Scientist: The binder covers a helix and a neighbouring loop on a bacterial DUF1858 domain-containing protein, a largely hydrophobic surface with charged edges.

The target is: MITKDTPVEEILQKYDVLIYFLENGVSPFSCAGAFPQSLGKLLEIKKVKDPDAFIDGLNKLIEESTR

The starting minibinder is: GLREAIAALRAAVLRLPESSRLRRILLTLLDDAEAAPEMTPAMVRQFFRYLREIGRKNARDPEWREIAREIRKIRDRLTDPEEREIFDAFFGDQ

Predicted complex (target, then binder):
């Protein structure tokens, strides 16, 4: 289960969800290459209006892909 | 160089309809890449990796054809041998 504390790099390495991030206006790209911090921090920096909704949608997508 | 290649790619993306999902996805990535003051080898690697992943998910989308054509032109605009090697790692021979 993905939470705001889950590292972004871990999510993108484990799951095929890059398009979900980009589609919702959240690029995980940074000056270090991949964004090096938690999902919650990324959502804060990108000024996502409803971070909980983003995380819920992400978890639902991951659950669908792991069946 | 690479900034010129990114600008050309953005121009192709902007020719997509404003309602295009693919346009929105690509602009999200390109905005971050263009905001970076300098593209290090690590950043170039992640940029091309993400482009390839987008391409794999959208390979059958007619809108992707024009984008893929512009991506193939990127190599010709790269003047740095290291950047060309990175490009070839993701897009070469395919």
């Amino acid at each position: 289960m993905i939470t705001k504390d889950t590292p972004v790099e871990e999510i993108l390495q484990k799951y095929d969800v890059l398009i979900y991030f980009l589609e919702n206006g959240v690029s995980p790209f940074s000056c270090a290459g991949a964004f090096p911090q938690s999902l919650g921090k990324l959502l804060e920096i990108k000024k996502v209006k409803d971070p909980d909704a983003f995380i819920d949608g992400l978890n639902k997508l991951i659950e669908e892909s792991t069946r | 160089g690479l900034r010129e290649a990114i600008a050309a790619l953005r121009a192709a993306v902007l020719r997509l309809p404003e309602s295009s999902r693919l346009r929105r996805i690509l602009l999200t990535l390109l905005d971050d890449a263009e905001a970076a003051p300098e593209m290090t080898p690590a950043m170039v690697r992640q940029f091309f990796r993400y482009l390839r992943e987008i391409g794999r998910k959208n390979a059958r989308d007619p809108e992707w054809r024009e984008i893929a054509r512009e991506i193939r032109k990127i190599r010709d605009r790269l003047t740095d041998p290291e950047e060309r090697e990175i490009f070839d790692a993701f897009f070469g021979d395919q």

Colleague: All structures and outcomes here come from comparing computed models, not from measurement. Swaps are always in the binder, and each variant builds on the parent, the best design so far.

Scientist: What about glycine in place of Met43, isoleucine in place of Glu53 and asparagine in place of Asp93?

Colleague: In helix 3, Met43 touches target Phe29 and Cys31, and Glu53 target Leu18; Asp93 has no partner. Predicted binding is greatly improved, making this the parent. Ile53 keeps the leucine contact, and binder Leu29 and Ala33 reach target Phe29. Glycine may let the target loop settle closer, while isoleucine suits a greasy neighbour.

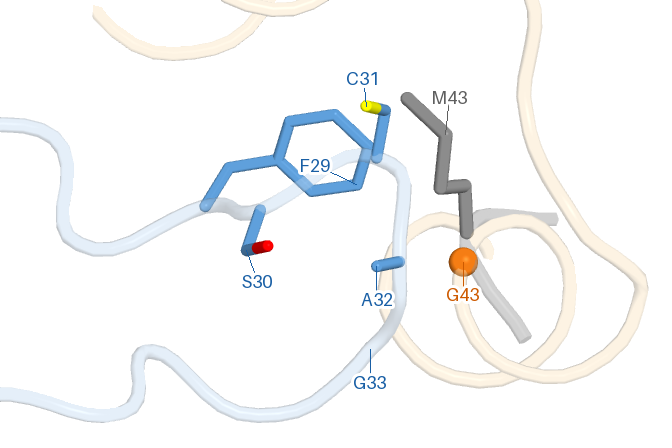
Glycine in place of Met43 beside target Phe29 to Gly33, with old in gray, new in orange and target in blue. Throughout, dashed lines are the polar contacts of just the one model drawn; the text counts only contacts that most of the models share.

Scientist: Methionine in place of Ala33, glycine in place of Ala42, leucine in place of Arg49 and valine in place of Ile53?

Colleague: Ala33 meets target Phe29 and Ile53 target Leu18; the others only graze the target. This variant is predicted to bind far worse. Binder Leu29 and Phe47 lose target Phe29, perhaps displaced by methionine.

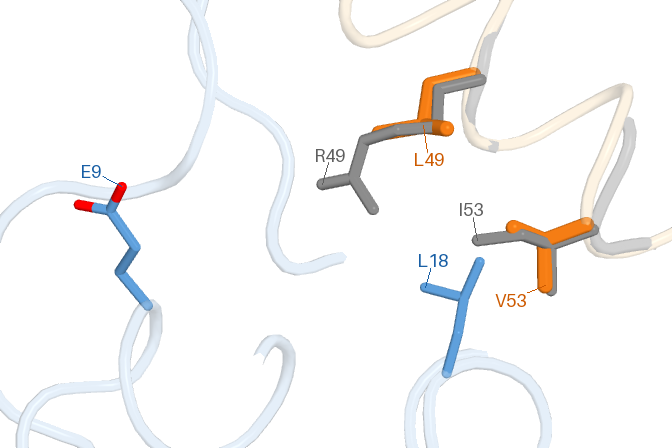
Valine in place of Ile53 and leucine in place of Arg49, with target Glu9 and Leu18.

Scientist: Arginine in place of Ala33, aspartate in place of Phe47 and glutamate in place of Lys57?

Colleague: The first two touch target Phe29, and Lys57 pairs with target Asp16. Binding is far less likely, by the model. No reliable pose emerges, but charges around an aromatic ring are a plausible cause.

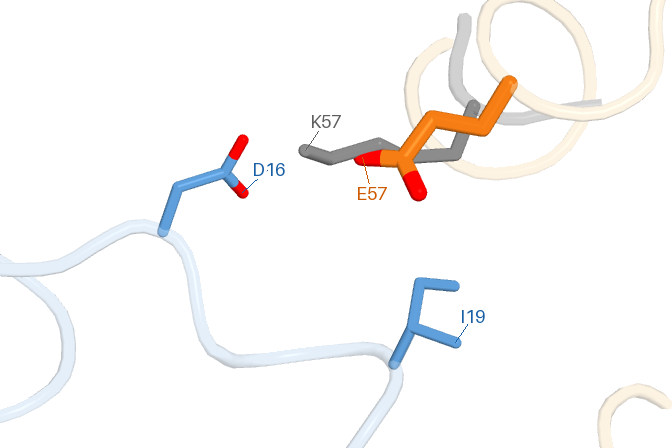
Glutamate in place of Lys57, with target Asp16 and Ile19.

Scientist: Alanine in place of Val13, asparagine in place of Asp61 and isoleucine in place of Phe91?

Colleague: None steadily touches the target. The variant is predicted to bind better and becomes the parent. No contacts appear that explain why.

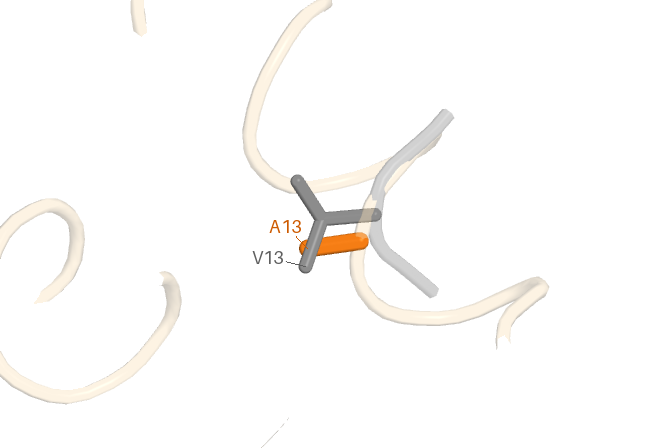
Alanine in place of Val13, with no target residue nearby.

Scientist: Phenylalanine in place of Ile6, glycine in place of Ala36 and arginine in place of Gly43?

Colleague: Ile6 is off the interface; the others brush the target loop. Predicted binding is sharply reduced. Arg43 reaches target Phe29, Ser30 and Cys31, but binder Leu29 and Met39 lose loop contacts, suggesting crowding.

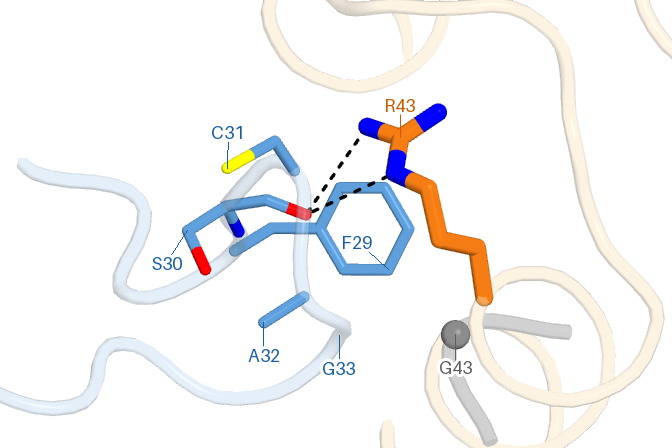
Arginine in place of Gly43, beside target Phe29 to Gly33.

Scientist: Tyrosine in place of Thr28, leucine in place of both Gly43 and Gln46, and asparagine in place of Ile53?

Colleague: Thr28, in helix 2, hydrogen-bonds to target Leu22's backbone and nestles against target Gly25 to Ser27. Gly43 skims the loop, Gln46 meets target Gly33, and Ile53 target Leu18. This is predicted to bind worse. The leucines add packing, but tyrosine loses the hydrogen bond, probably being too large.

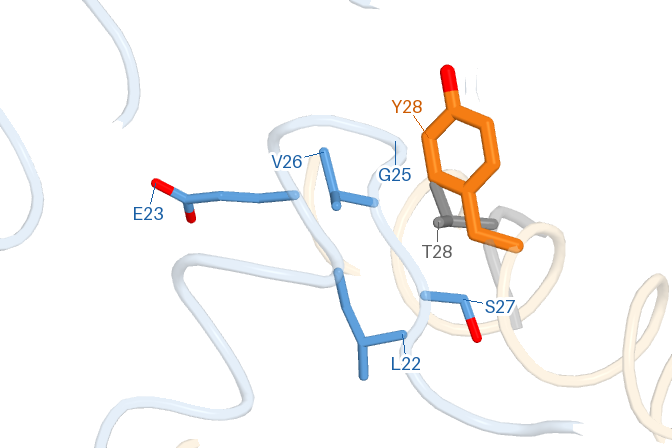
Tyrosine in place of Thr28, with target Leu22 and Gly25 to Ser27.

Scientist: Lysine in place of Arg21, aspartate in place of Arg24 and valine in place of Leu29?

Colleague: Both arginines hold target Glu23, and Leu29 spans target Leu22 and Phe29. The model makes binding much less likely. All those contacts fade; presumably aspartate repels the glutamate and valine falls short.

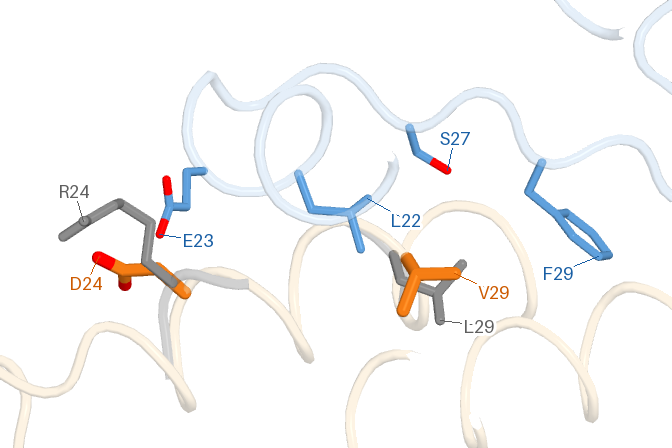
Valine in place of Leu29 and aspartate in place of Arg24, with target Leu22, Glu23 and Phe29.

Scientist: Methionine in place of Leu2, glutamine in place of Glu34, arginine in place of Glu38 and glycine in place of Asp76?

Colleague: Only Glu38 even grazes the target, at Cys31. Predicted binding is improved, so this becomes the parent. The contacts hardly change, leaving the gain unexplained.

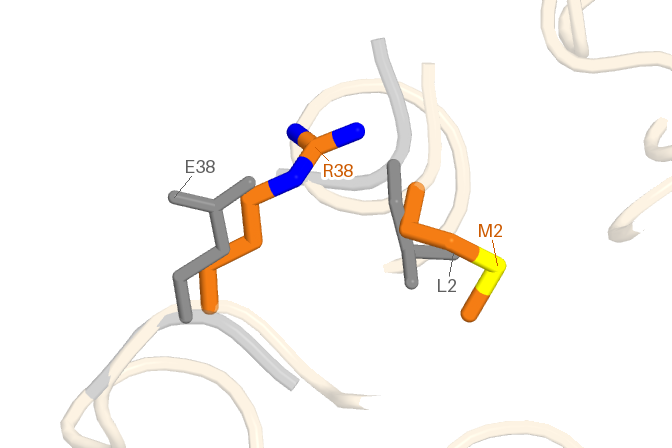
Arginine in place of Glu38 and methionine in place of Leu2, with no target residue close enough to draw.

Scientist: Arginine in place of Gln46, serine in place of Tyr50 and threonine in place of Ile53?

Colleague: Gln46 hydrogen-bonds to target Glu9, Tyr50 covers target Leu18, Pro28 and Phe29, and Ile53 shares that leucine. The variant is predicted to bind much worse. Serine scarcely reaches the patch, probably leaving it uncovered.

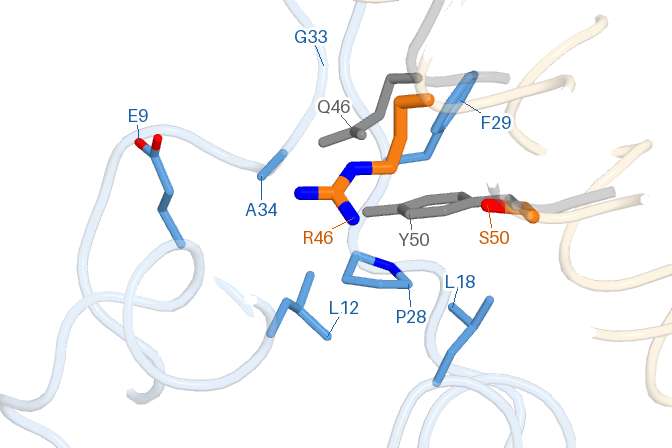
Arginine in place of Gln46 and serine in place of Tyr50, with target Glu9, Leu18 and Phe29.

Scientist: Those same swaps at 46 and 50, with serine in place of Gly1 and tyrosine in place of Met39?

Colleague: Gly1 is free, while Met39, in a loop, lies against target Phe29 and Cys31. Predicted binding is again greatly reduced. Arg46 bonds to target Gly33's backbone, apparently too little to offset the packing lost at 39 and 50.

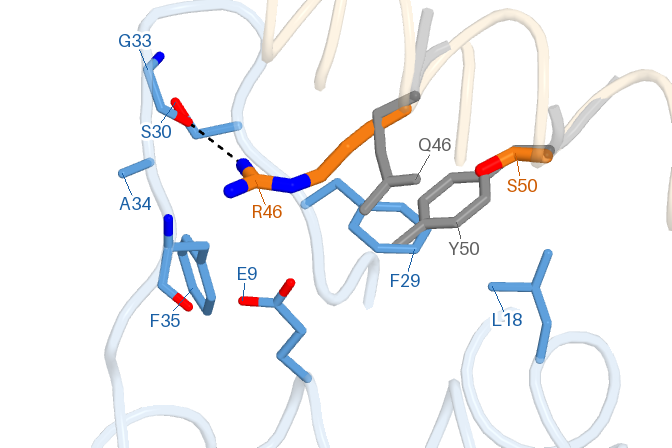
Arginine in place of Gln46 and serine in place of Tyr50, with target Leu18, Phe29, Gly33 and Phe35.

Scientist: Alanine in place of Lys57, aspartate in place of Glu66 and arginine in place of Glu85?

Colleague: Only Lys57 touches the target, at Asp16 and Ile19. Predicted binding is essentially unchanged, and the parent stays. Alanine keeps the isoleucine contact, so the salt bridge seems dispensable.

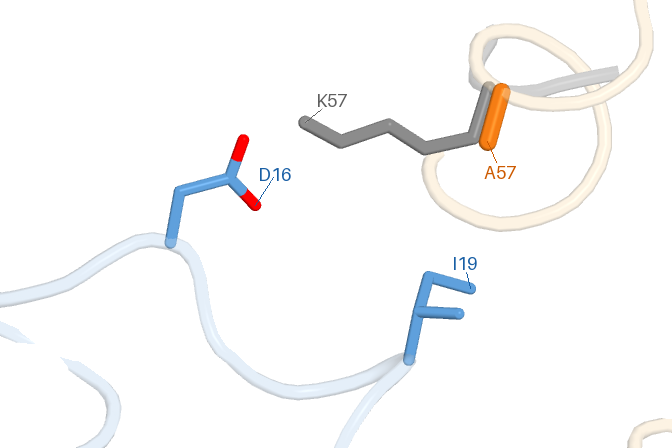
Alanine in place of Lys57, with target Asp16 and Ile19.

Scientist: Leucine in place of Thr28, valine in place of Pro37 and histidine in place of Thr40?

Colleague: Thr28 bonds to target Leu22; Pro37 rests on target Cys31, whose backbone Thr40 holds. Binding is far less likely, by the model. Proline's contact goes, as do both threonines' side-chain hydrogen bonds, suggesting that their hydroxyls matter.

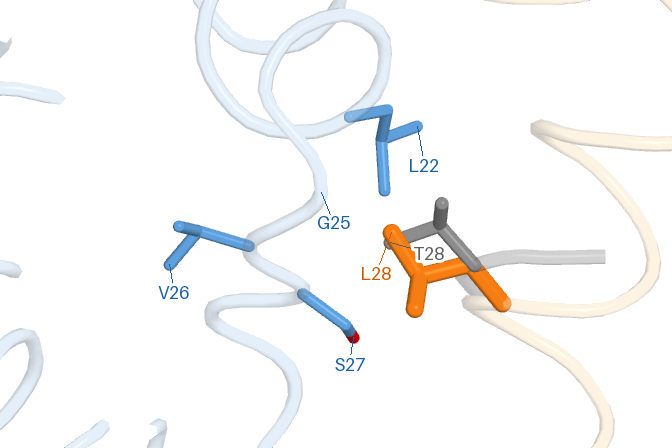
Leucine in place of Thr28, with target Leu22 and Gly25 to Ser27.

Scientist: Glutamate in place of both Arg38 and Thr40, and arginine in place of Gly43?

Colleague: Thr40 grips target Cys31, which the others merely brush. This is predicted to bind far worse. Arg43 gains contacts while the binder's loop releases that cysteine, perhaps wedged away.

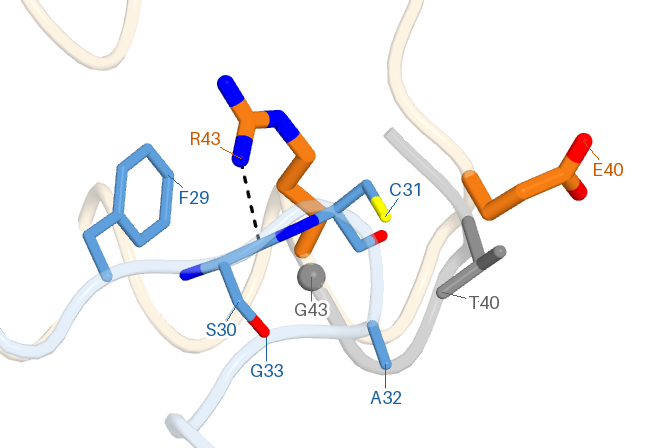
Arginine in place of Gly43 and glutamate in place of Thr40, beside target Phe29 to Gly33.

Scientist: Serine in place of Arg38, phenylalanine in place of Met39 and tyrosine in place of Phe90?

Colleague: Arg38 grazes target Cys31, Met39 contacts it and target Phe29, and Phe90 has no partner. Predicted binding is reduced. Phe39 keeps both partners, but binder Pro37 loses the cysteine, possibly nudged by the rigid ring.

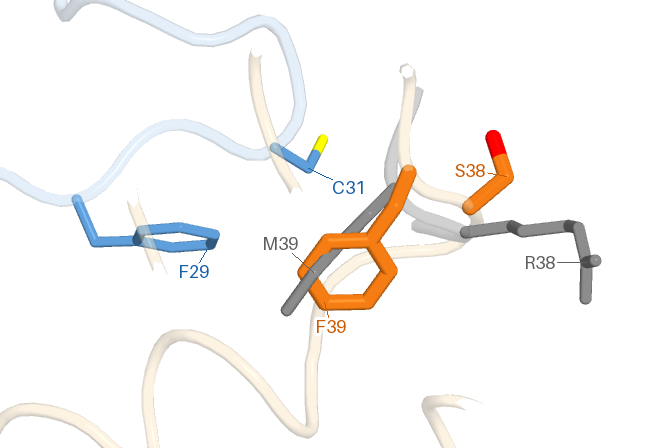
Phenylalanine in place of Met39 and serine in place of Arg38, with target Phe29 and Cys31.

Scientist: Asparagine in place of Asp32, glutamine in place of Ala42, alanine in place of Arg49 and phenylalanine in place of Tyr50?

Colleague: Asp32 bonds to target Ser27 and Lys46, Tyr50 covers its hydrophobic patch, and the others touch little. Predicted binding is about level, so the parent stands. Asparagine keeps both partners and phenylalanine the patch, suggesting that neither the charge nor the hydroxyl is essential.

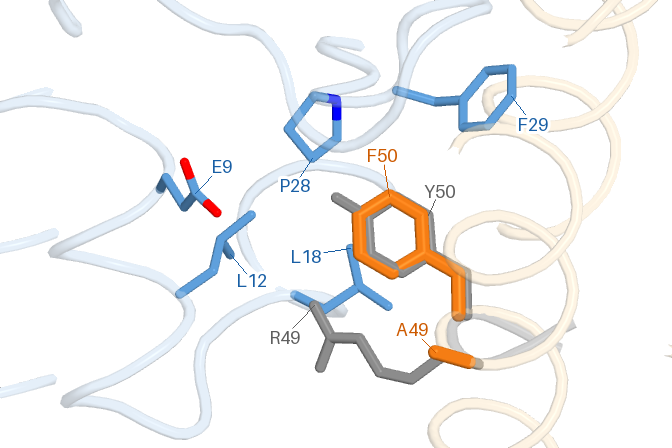
Phenylalanine in place of Tyr50 and alanine in place of Arg49, with target Leu12, Leu18, Pro28 and Phe29.

Scientist: Lysine in place of Arg21, histidine in place of Thr28 and tyrosine in place of Met39?

Colleague: The originals meet target Glu23, Leu22 and Phe29, respectively. The variant is predicted to bind much worse. The salt bridge and backbone bond survive, but His28 packs less and Tyr39 disengages, so poor fit seems likely.

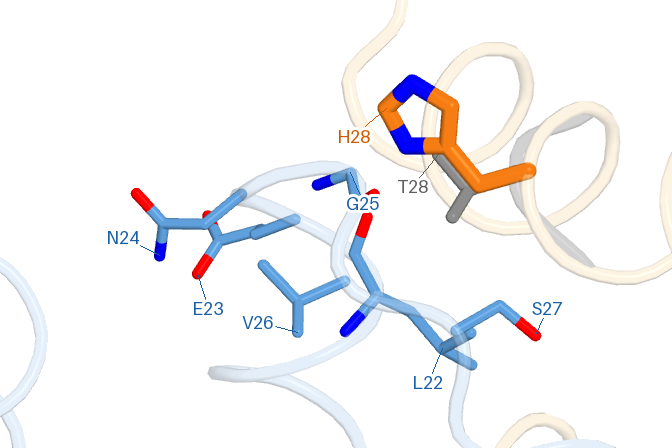
Histidine in place of Thr28, beside target Leu22 to Ser27.

Scientist: Asparagine in place of Arg24, methionine in place of Leu29, histidine in place of Pro37 and isoleucine in place of Met39?

Colleague: Arg24 holds target Glu23's backbone, Leu29 touches target Leu22 and Phe29, and the others target Cys31. Binding is less likely, by the model. Only position 39 keeps its contacts, so the losses at the other three probably add up.

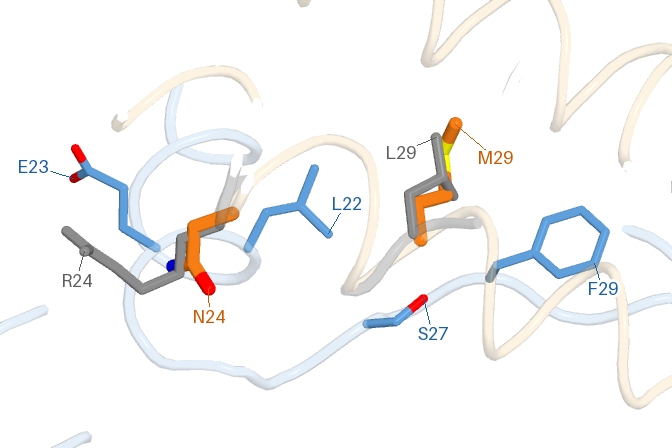
Methionine in place of Leu29 and asparagine in place of Arg24, with target Leu22, Glu23 and Phe29.

Scientist: Tyrosine in place of Ile25, lysine in place of Thr28, tryptophan in place of Arg38 and leucine in place of Tyr50?

Colleague: Ile25 and Thr28 share target Leu22, Arg38 skims target Cys31, and Tyr50 covers its patch. Predicted binding is steeply reduced. Tyr25 and Leu50 retain their partners, but Lys28 shifts its hydrogen bond to target Gly25 and packs less, possibly being too long.

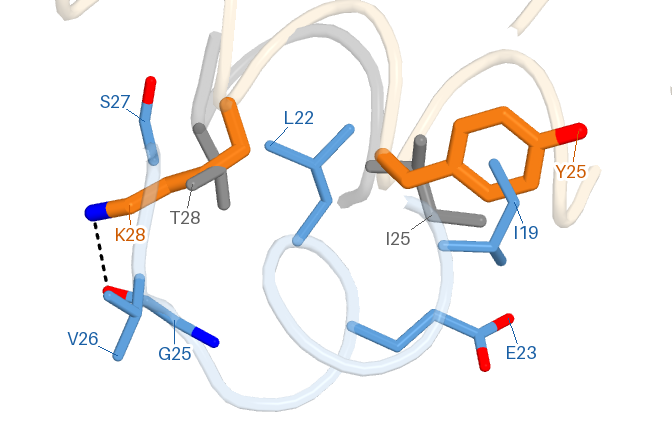
Lysine in place of Thr28 and tyrosine in place of Ile25, with target Ile19, Leu22 and Gly25.

Scientist: Glutamine in place of Asp32, methionine in place of Pro37, tryptophan in place of Thr40 and leucine in place of Gly43?

Colleague: Asp32 holds target Ser27 and Lys46; the rest surround target Cys31. This is predicted to bind far worse. The model cannot place it reliably; added bulk may exclude the target loop.

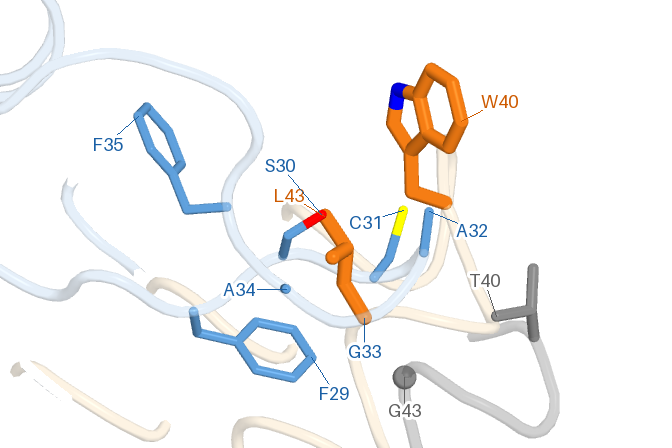
Tryptophan in place of Thr40 and leucine in place of Gly43, laid onto the parent's pose beside target Phe29 to Phe35.

Scientist: Which design is best overall?

Colleague: The parent that acquires Met2, Gln34, Arg38 and Gly76, retaining Gly43, Ile53, Asn93, Ala13, Asn61 and Ile91. It is predicted to bind far better than the start, with a confidently modelled interface.

Its sequence is: GMREAIAALRAAALRLPESSRLRRILLTLLDDAQAAPRMTPAGVRQFFRYLRIIGRKNARNPEWREIAREIRKIRGRLTDPEEREIFDAFIGNQ

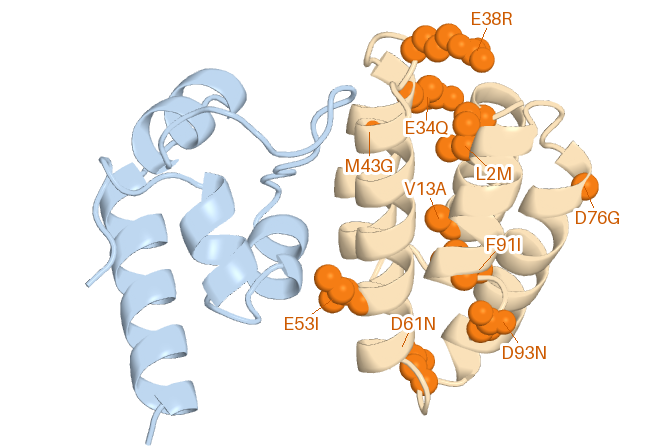
The final complex, target pale blue and binder pale orange, with changed side chains as orange spheres.

Scientist: So what does this target want?

Colleague: The swaps come in groups, so individual roles are inferred. The predictions favor hydrophobic cover for target Leu18, Ile19, Leu22 and Phe29, supplied by binder Ile25, Leu29, Met39, Phe47, Ile53, Ile54 and an aromatic ring at 50. They favor threonines at 28 and 40 bonding to the target's backbone, proline at 37, a hydrogen-bonding side chain at 32, arginines near target Glu23, and minimal bulk at 33 and 43. They disfavor charges beside target Phe29, larger residues at binder 28, rings at 39 and serine at 50.